The target was the CdiI immunity protein domain-containing protein from Spirulina.

Target sequence: MSLPPEYESLYSFLCAEFAEADLEGLTDEAVLLNCLEPQLQQWHRTVITQGKAALAAEPFPWEAIADYANRYFETEMEARAWLTQVLNGLEQHLESSY

Starting nanobody, numbered sequentially: DVQLVESGGGLVQPGGSLRLSCAASGDISIFPLMGWYRQAPGKQRELVATIYSDGAMKYADSVKGRFTISRDNAKNTVYLQMNSLRPEDTAVYYCNARVHRPGRGVQNYWGQGTLVTVSS

Computed backbone of the complex, before any changes:
């Protein structure tokens, strides 16, 4: 069984980087610093593209985003703000690396 | 519940090759990623390779160019082809899978490990 195709890379990224971050004592900022990986540069661009598409979607899939990241959000607005920060941080790291 | 079973470990000479397999069974769900970790005696468990559901791959620097991860989604199996093995690759290799269960987040599963020994 495969992930929903329209956000597959986004969801895989959230699962890989954020789902266990709280258990490891990592802040979101620390997670984003640890994401710096030249071998994944193009894949991270795909993640950002899908994340921006999700933010523009109606409805915004914030329950799935919460699931894959193992995060709790009280409101859709909180989830939007969180994802926006993650994508901005990832984008900044890509620009700094190349 | 999900079970991961590794196989393919063993004793091999430096320069040799091994292929590890990890078969997932049980309550099969969505696997956003699968991967291989290893732990040498007295060291922390470290990432060896990850494969994401869309085919993206990440390798530890120490194994780039020597190891190749792949997956067969039809068999729910991930592989690690290990070439040009070195004594420092000696470790117990663990399969890892993260499983998404809608409405319940992501759960992390580990295999029991398979021993790889590289020595003359």
């Amino acid at each position: 069984m495969s992930l929903p195709p329209e956000y597959e890379s986004l969801y895989s990224f959230l699962c890989a980087e954020f789902a266990e971050a709280d258990l490891e004592g990592l802040t979101d900022e620390a997670v984003l610093l640890n994401c710096l990986e030249p071998q994944l540069q193009q894949w991270h661009r795909t993640v950002i593209t899908q994340g921006k598409a999700a933010l523009a979607a109606e409805p915004f899939p914030w329950e799935a985003i919460a699931d894959y990241a193992n995060r709790y959000f009280e409101t859709e607005m909180e989830a939007r703000a969180w994802l926006t920060q993650v994508l901005n941080g990832l984008e900044q790291h890509l620009e700094s690396s190349y | 519940d999900v079970q991961l079973v590794e196989s393919g470990g063993g004793l091999v000479q430096p320069g040799g090759s091994l292929r590890l397999s990890c078969a997932a069974s049980g309550d099969i769900s969505i696997f956003p990623l699968m991967g291989w970790y290893r732990q040498a005696p007295g060291k922390q468990r470290e990432l060896v390779a990850t494969i994401y559901s869309d085919g993206a791959m990440k390798y530890a620097d120490s194994v780039k160019g020597r190891f190749t991860i792949s997956r067969d989604n039809a068999k729910n199996t991930v592989y690690l082809q290990m070439n040009s093995l070195r004594p420092e690759d000696t470790a117990v290799y663990y399969c890892n899978a993260r499983v998404h269960r809608p409405g319940r987040g992501v759960q992390n599963y580990w295999g029991q490990g398979t021993l790889v020994t590289v020595s003359s």

Every structure and binding outcome here came from prediction, and nothing was measured.

Trial 1 made the CDR2 replacements S53I and D54E, and the predicted effect was negative. Ser53 had hydrogen-bonded to target Glu8 and Ser12, and Asp54 to target Ser9 and Trp43. The variant could not be placed reliably. Isoleucine lacks a hydroxyl and glutamate holds its carboxylate farther out, so either could have upset these bonds.

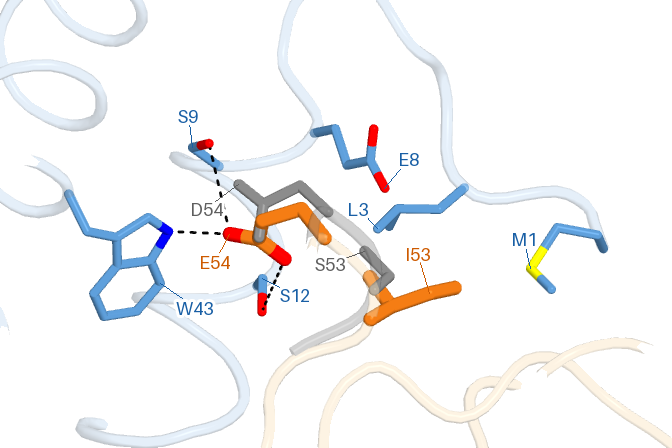
S53I and D54E near target Glu8, Ser9, Ser12 and Trp43, with old side chains gray, new ones orange and target residues blue. Dashes in these pictures mark polar contacts in a single prediction; only those that persist from model to model count as bonds in the text.

Trial 2 paired I30S with L33F in CDR1, and predicted affinity was much higher. Ser30 kept isoleucine's contact with target Met1 but lost Leu3, while Phe33 kept leucine's contact with target Ala16 but lost Cys15. Binder Tyr52 gained a hydrogen bond to target Glu17. The loops may have settled better, though the contacts did not explain so large a gain. This became the parent sequence.

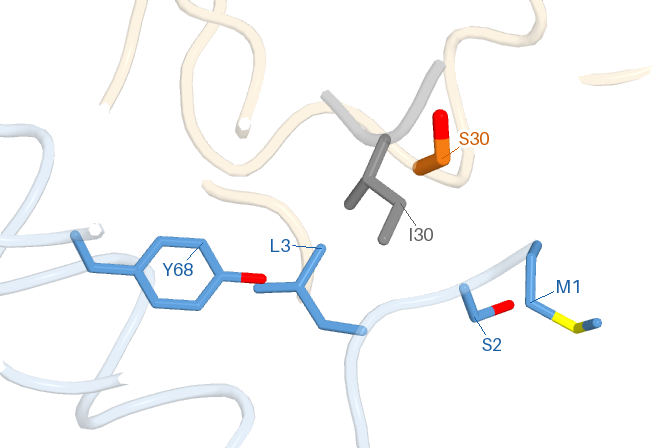
I30S beside target Met1, Ser2, Leu3 and Tyr68.

Trial 3, G103D with G105L in CDR3, was strongly disfavored by the calculation. Both glycines had hydrogen-bonded through their backbones to target Asp67, and no dependable binding geometry emerged without them. Side chains may have strained or crowded the loop, and Asp103 would have brought negative charge toward an acidic partner.

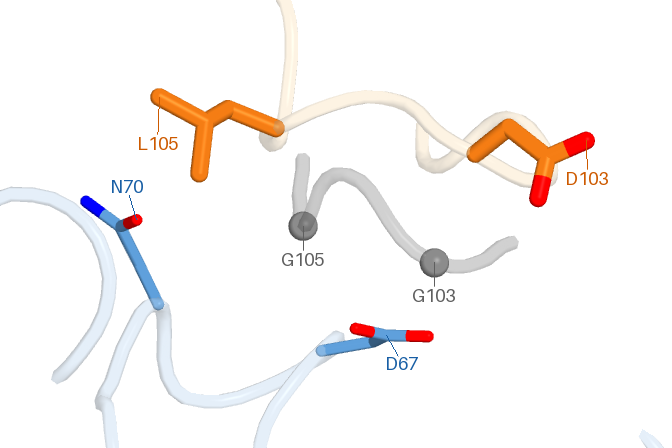
G103D and G105L near target Asp67 and Asn70.

Trial 4 introduced S53F and D54Y, leaving the nanobody far less likely to bind, by the model. Its position on the target became uncertain. The small original residues had fitted against the target helix carrying Glu8, Ser9 and Ser12, where aromatic rings probably could not reproduce their hydrogen bonds.

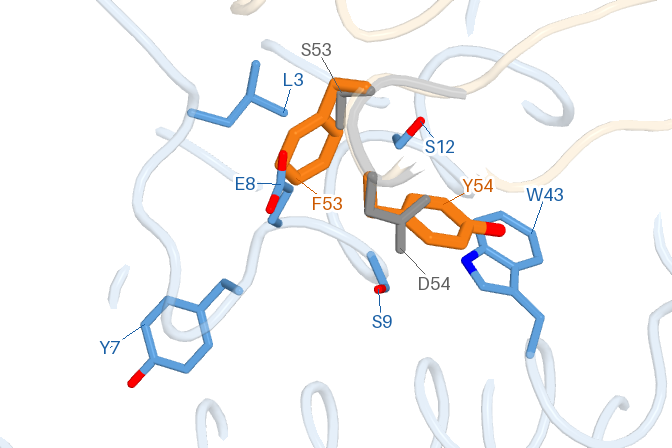
S53F and D54Y near target Glu8, Ser9, Ser12 and Trp43, with the variant laid onto the parent's pose.

Trial 5 combined F31Y in CDR1 with D54W, and the predicted effect was strongly negative, with no trustworthy complex. Phe31 had only grazed target Leu3, whereas Asp54 had bonded to target Ser9 and Trp43. That made the bulky tryptophan the likelier cause, although it was not tested alone.

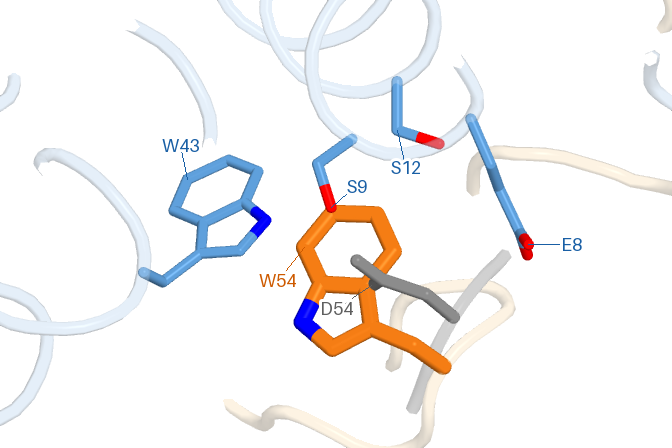
D54W beside target Glu8, Ser9, Ser12 and Trp43.

In trial 6, Y52A in CDR2 and V106L in CDR3 lowered predicted affinity. Tyr52 had lain against target Ser12, Ala16 and Trp43 and bonded to Glu17, but alanine reached only Trp43. Leu106 still touched target Cys15 and Tyr68, yet lost valine's backbone hydrogen bond to Asn70. Either the thinner packing or the missing bonds could have mattered.

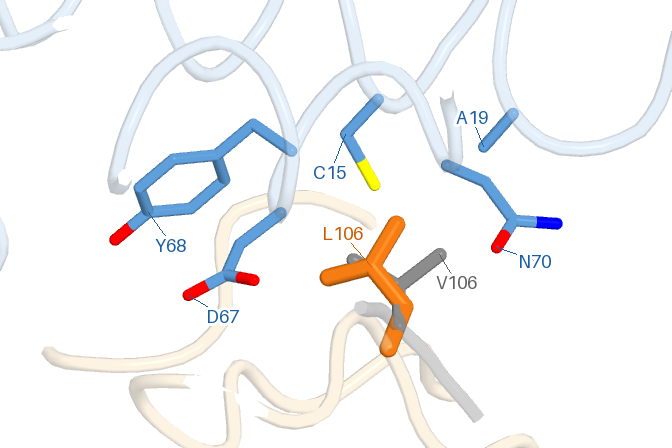
V106L among target Cys15, Ala19, Asp67, Tyr68 and Asn70.

Trial 7 tested P32I in CDR1 with Y52L, a pair the calculation heavily disfavored. Ile32 retained proline's packing against target Leu3, Cys15 and Tyr68 but lost its backbone hydrogen bond to Ser12. Leu52 packed as tyrosine had, without the bond to target Glu17. Binder Ser53 and Asp54 also lost contacts, suggesting that both loops had shifted, perhaps for want of proline's rigidity.

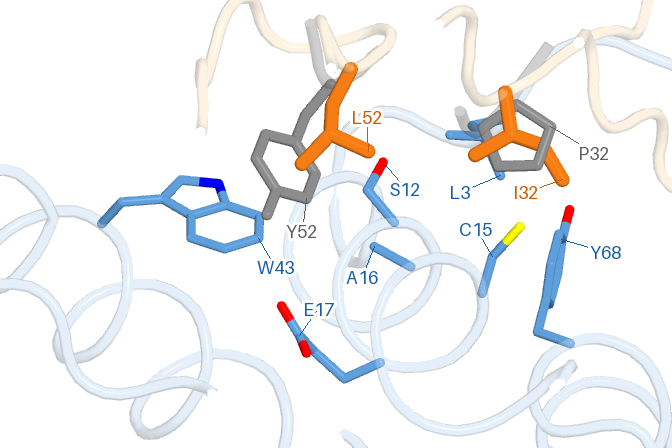
P32I and Y52L near target Leu3, Ser12, Cys15, Ala16, Glu17, Trp43 and Tyr68.

Trial 8 made K58R in CDR2 and R98K in CDR3, and predicted affinity was essentially unchanged. Arg58 preserved lysine's salt bridge to target Glu17, adding contact with Cys35 and a hydrogen bond to the Asn34 backbone. Lys98 traded arginine's bonds to the backbone of target Cys15 and Ala16 for a salt bridge to Glu20. Either basic residue seemed acceptable at these acidic sites, and the parent sequence was kept.

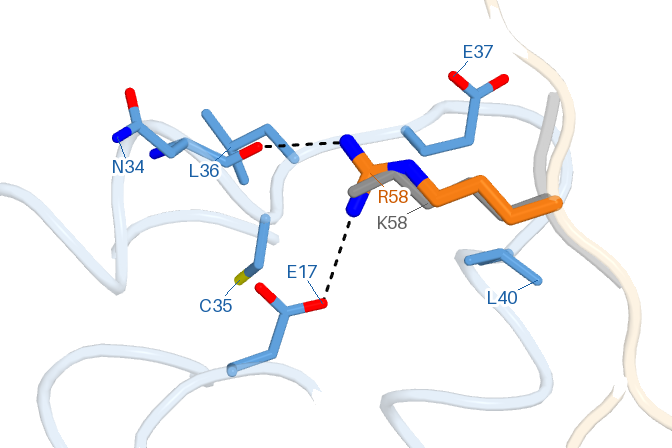
K58R near target Glu17, Asn34, Cys35 and Leu40.

With S53D and the CDR3 replacement R104L, trial 9 was much less likely to bind, by the model. Serine had bonded to target Glu8, whereas Asp53 put a like charge beside it and bonded to the Leu3 backbone instead. Leu104 lost arginine's backbone hydrogen bond to target Asp67. Both replacements made the binder more negative near acidic residues, which probably hurt.

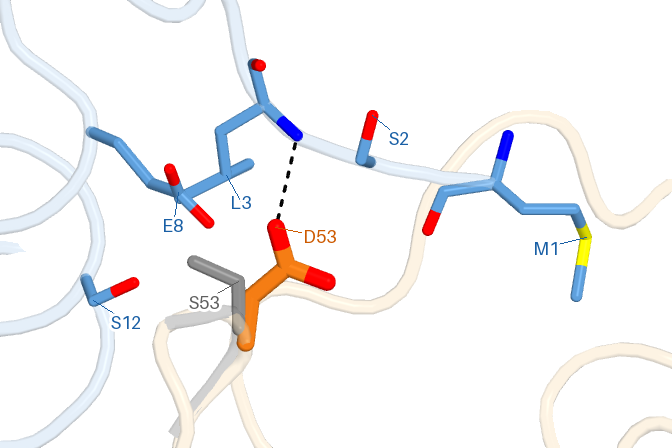
S53D beside target Ser2, Leu3, Glu8 and Ser12.

Trial 10 brought H100R and N108S into CDR3, and the predicted effect was positive. His100 had hydrogen-bonded to target Asp67 and Tyr68. Arg100 packed against both, reached Ala64 and formed a salt bridge with Asp67. Ser108 kept asparagine's hydrogen bond to target Glu20, which now also paired with binder Arg98. Better charge pairing was a plausible reason, and both replacements entered the parent sequence.

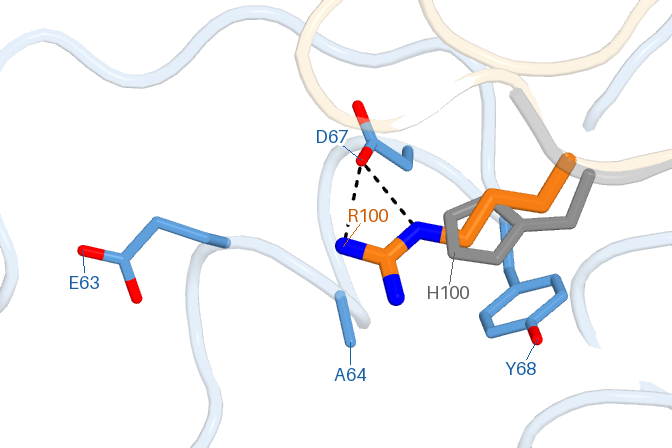
H100R near target Glu63, Ala64, Asp67 and Tyr68.

For trial 11, S29R in CDR1 with R100W, predicted affinity was far lower. Ser29 had only brushed the target's N-terminus, and Arg29 found no lasting partner. Trp100 still touched target Tyr68 but gave up Ala64 and the salt bridge to Asp67, suggesting that aromatic bulk could not stand in for the charge.

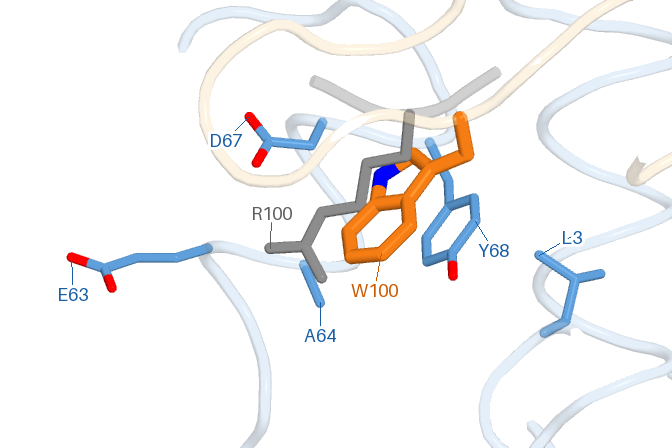
R100W near target Ala64, Asp67 and Tyr68.

Trial 12 used S29D and G103A and was disfavored by the calculation. Asp29 was as peripheral as serine, just grazing target Met1, and Ala103 kept glycine's backbone bond to target Asp67. However, binder Arg104 lost its own bond to Asp67, and binder Lys58 its salt bridge to target Glu17. Even a methyl group may have disturbed the loop, though the added negative charge could also have contributed.

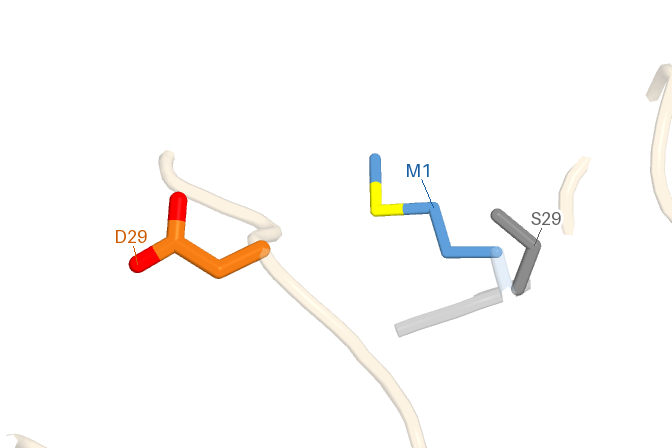
S29D beside target Met1, with the old binder laid onto the new pose.

Trial 13 joined Y52V with R98K, and the nanobody was more likely to bind, by the model. Val52 kept tyrosine's packing against target Ser12 and Trp43 but lost Ala16. Lys98 held arginine's salt bridge to target Glu20 without its bonds to the target backbone. The contacts, mostly losses, did not explain the gain, but evidently position 52 did not need a ring. The pair was carried into the parent sequence.

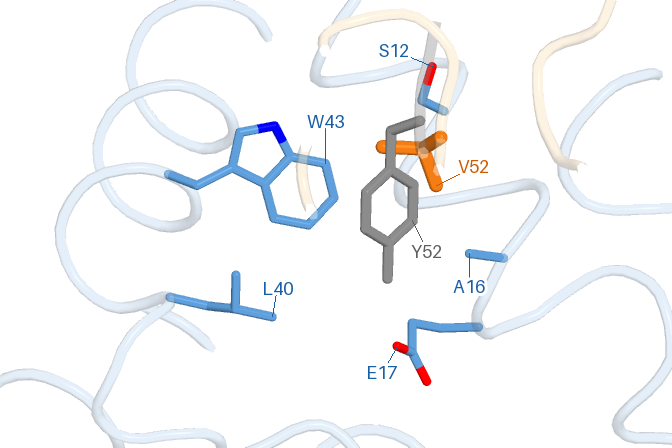
Y52V near target Ser12, Ala16, Glu17 and Trp43.

In trial 14, S30A and F31D had a strongly negative predicted effect. Ala30 lost serine's contact with target Met1, while Asp31 pressed against target Leu3, which phenylalanine had scarcely reached. A carboxylate beside leucine was probably a poor match, and the ring may also have supported CDR1 itself.

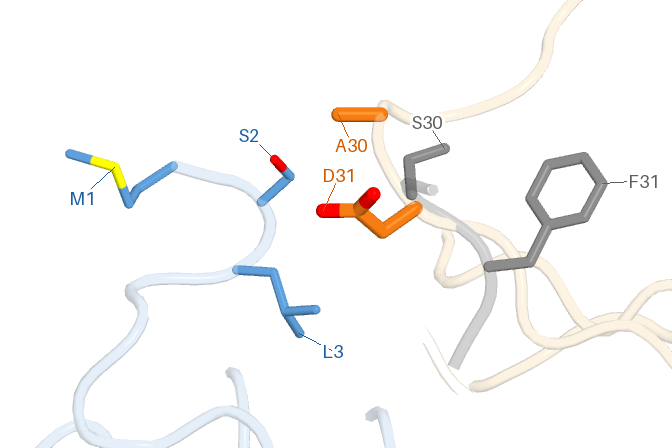
S30A and F31D beside target Met1, Ser2 and Leu3.

Trial 15 combined P32L with K98R, and predicted affinity was lower. Leu32 kept target Tyr68 but exchanged proline's contacts with Leu3 and Cys15 for Tyr11 and Ser12. Arg98 kept the bridge to target Glu20 and regained its backbone bonds. Since arginine had served in earlier parents, the lost proline was the more likely cause.

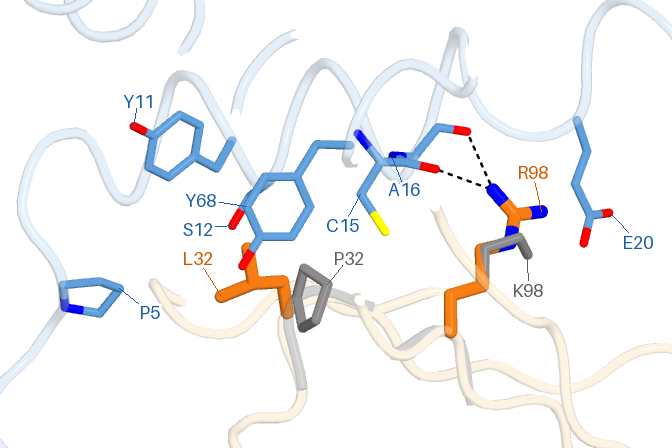
P32L and K98R near target Tyr11, Ser12, Cys15, Ala16, Glu20 and Tyr68.

Trial 16, D54Q with V106Y, was sharply disfavored by the calculation, which settled on no convincing arrangement. Glutamine was longer than the aspartate that had bonded to target Ser9 and Trp43, and lacked its charge. Tyrosine may have overfilled the space valine had occupied among target Cys15, Ala19 and Tyr68.

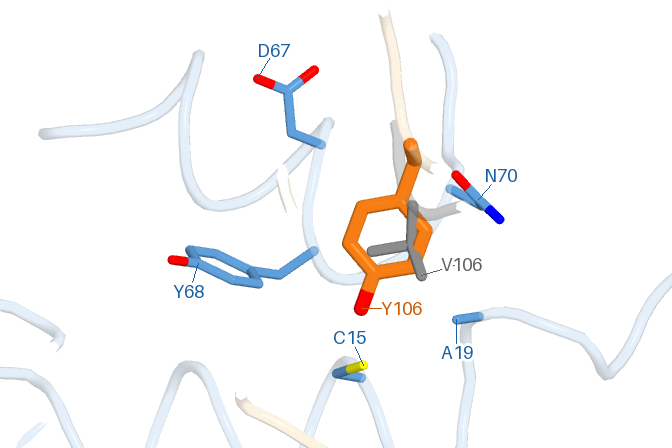
V106Y near target Cys15, Ala19 and Tyr68, with the variant laid onto the parent's pose.

Trial 17 tried P32K and V106A, and predicted affinity fell steeply. Lys32 kept proline's contacts with target Cys15 and Tyr68 but lost Leu3. Ala106 preserved valine's backbone bonds to target Asp67 and Asn70 but no longer reached Cys15 or Ala19. Together they probably left this hydrophobic patch underfilled, with a charge against it.

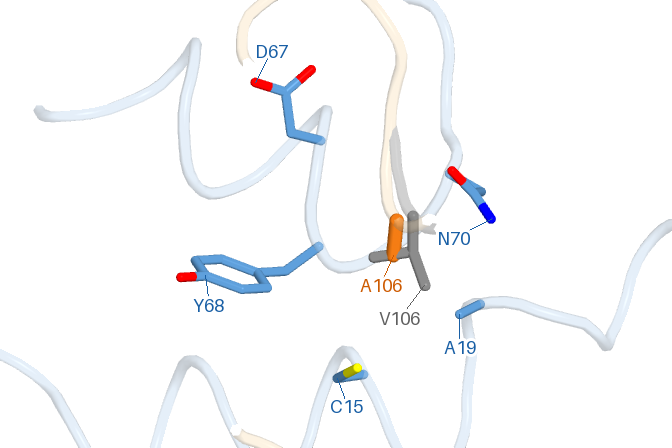
V106A near target Cys15, Ala19, Asp67, Tyr68 and Asn70.

The best design was the one from trial 13, carrying I30S, L33F, Y52V, R98K, H100R and N108S. Its interface was confidently modelled, and its predicted affinity was far higher than the starting nanobody's.

Final sequence: DVQLVESGGGLVQPGGSLRLSCAASGDISSFPFMGWYRQAPGKQRELVATIVSDGAMKYADSVKGRFTISRDNAKNTVYLQMNSLRPEDTAVYYCNAKVRRPGRGVQSYWGQGTLVTVSS

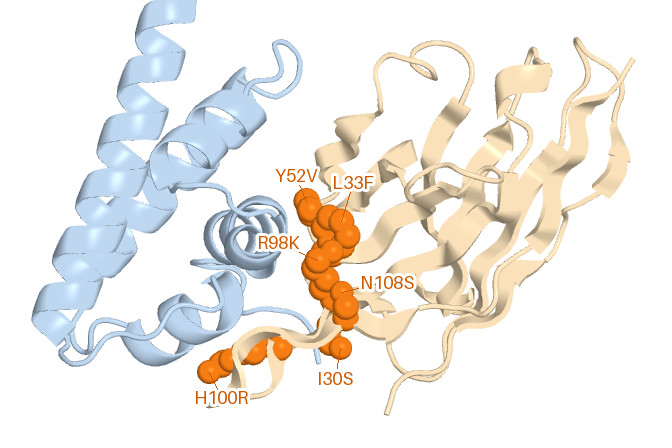
The final complex, with the target pale blue, the binder pale orange and side chains that differ from the start as orange spheres.

The predictions favored compact hydrophobic residues at the center: binder Pro32 and Val106 against target Cys15 and Tyr68, and Val52 against target Ser12 and Trp43. Beside these they favored short polar side chains, with Ser53 bonding to target Glu8 and Ser12, and Asp54 to target Ser9 and Trp43. Basic residues at binder positions 58, 98 and 100 matched target Glu17, Glu20 and Asp67, while Gly103 and Gly105 let the CDR3 backbone bond to Asp67. Ser30 and Phe33 arrived together with the largest predicted gain.

Replacements always came in pairs, so individual effects remained uncertain. With that caveat, the predictions argued against enlarging binder positions 53 and 54, replacing Pro32 or the CDR3 glycines, resizing Val106, and adding negative charge near the target's acidic residues.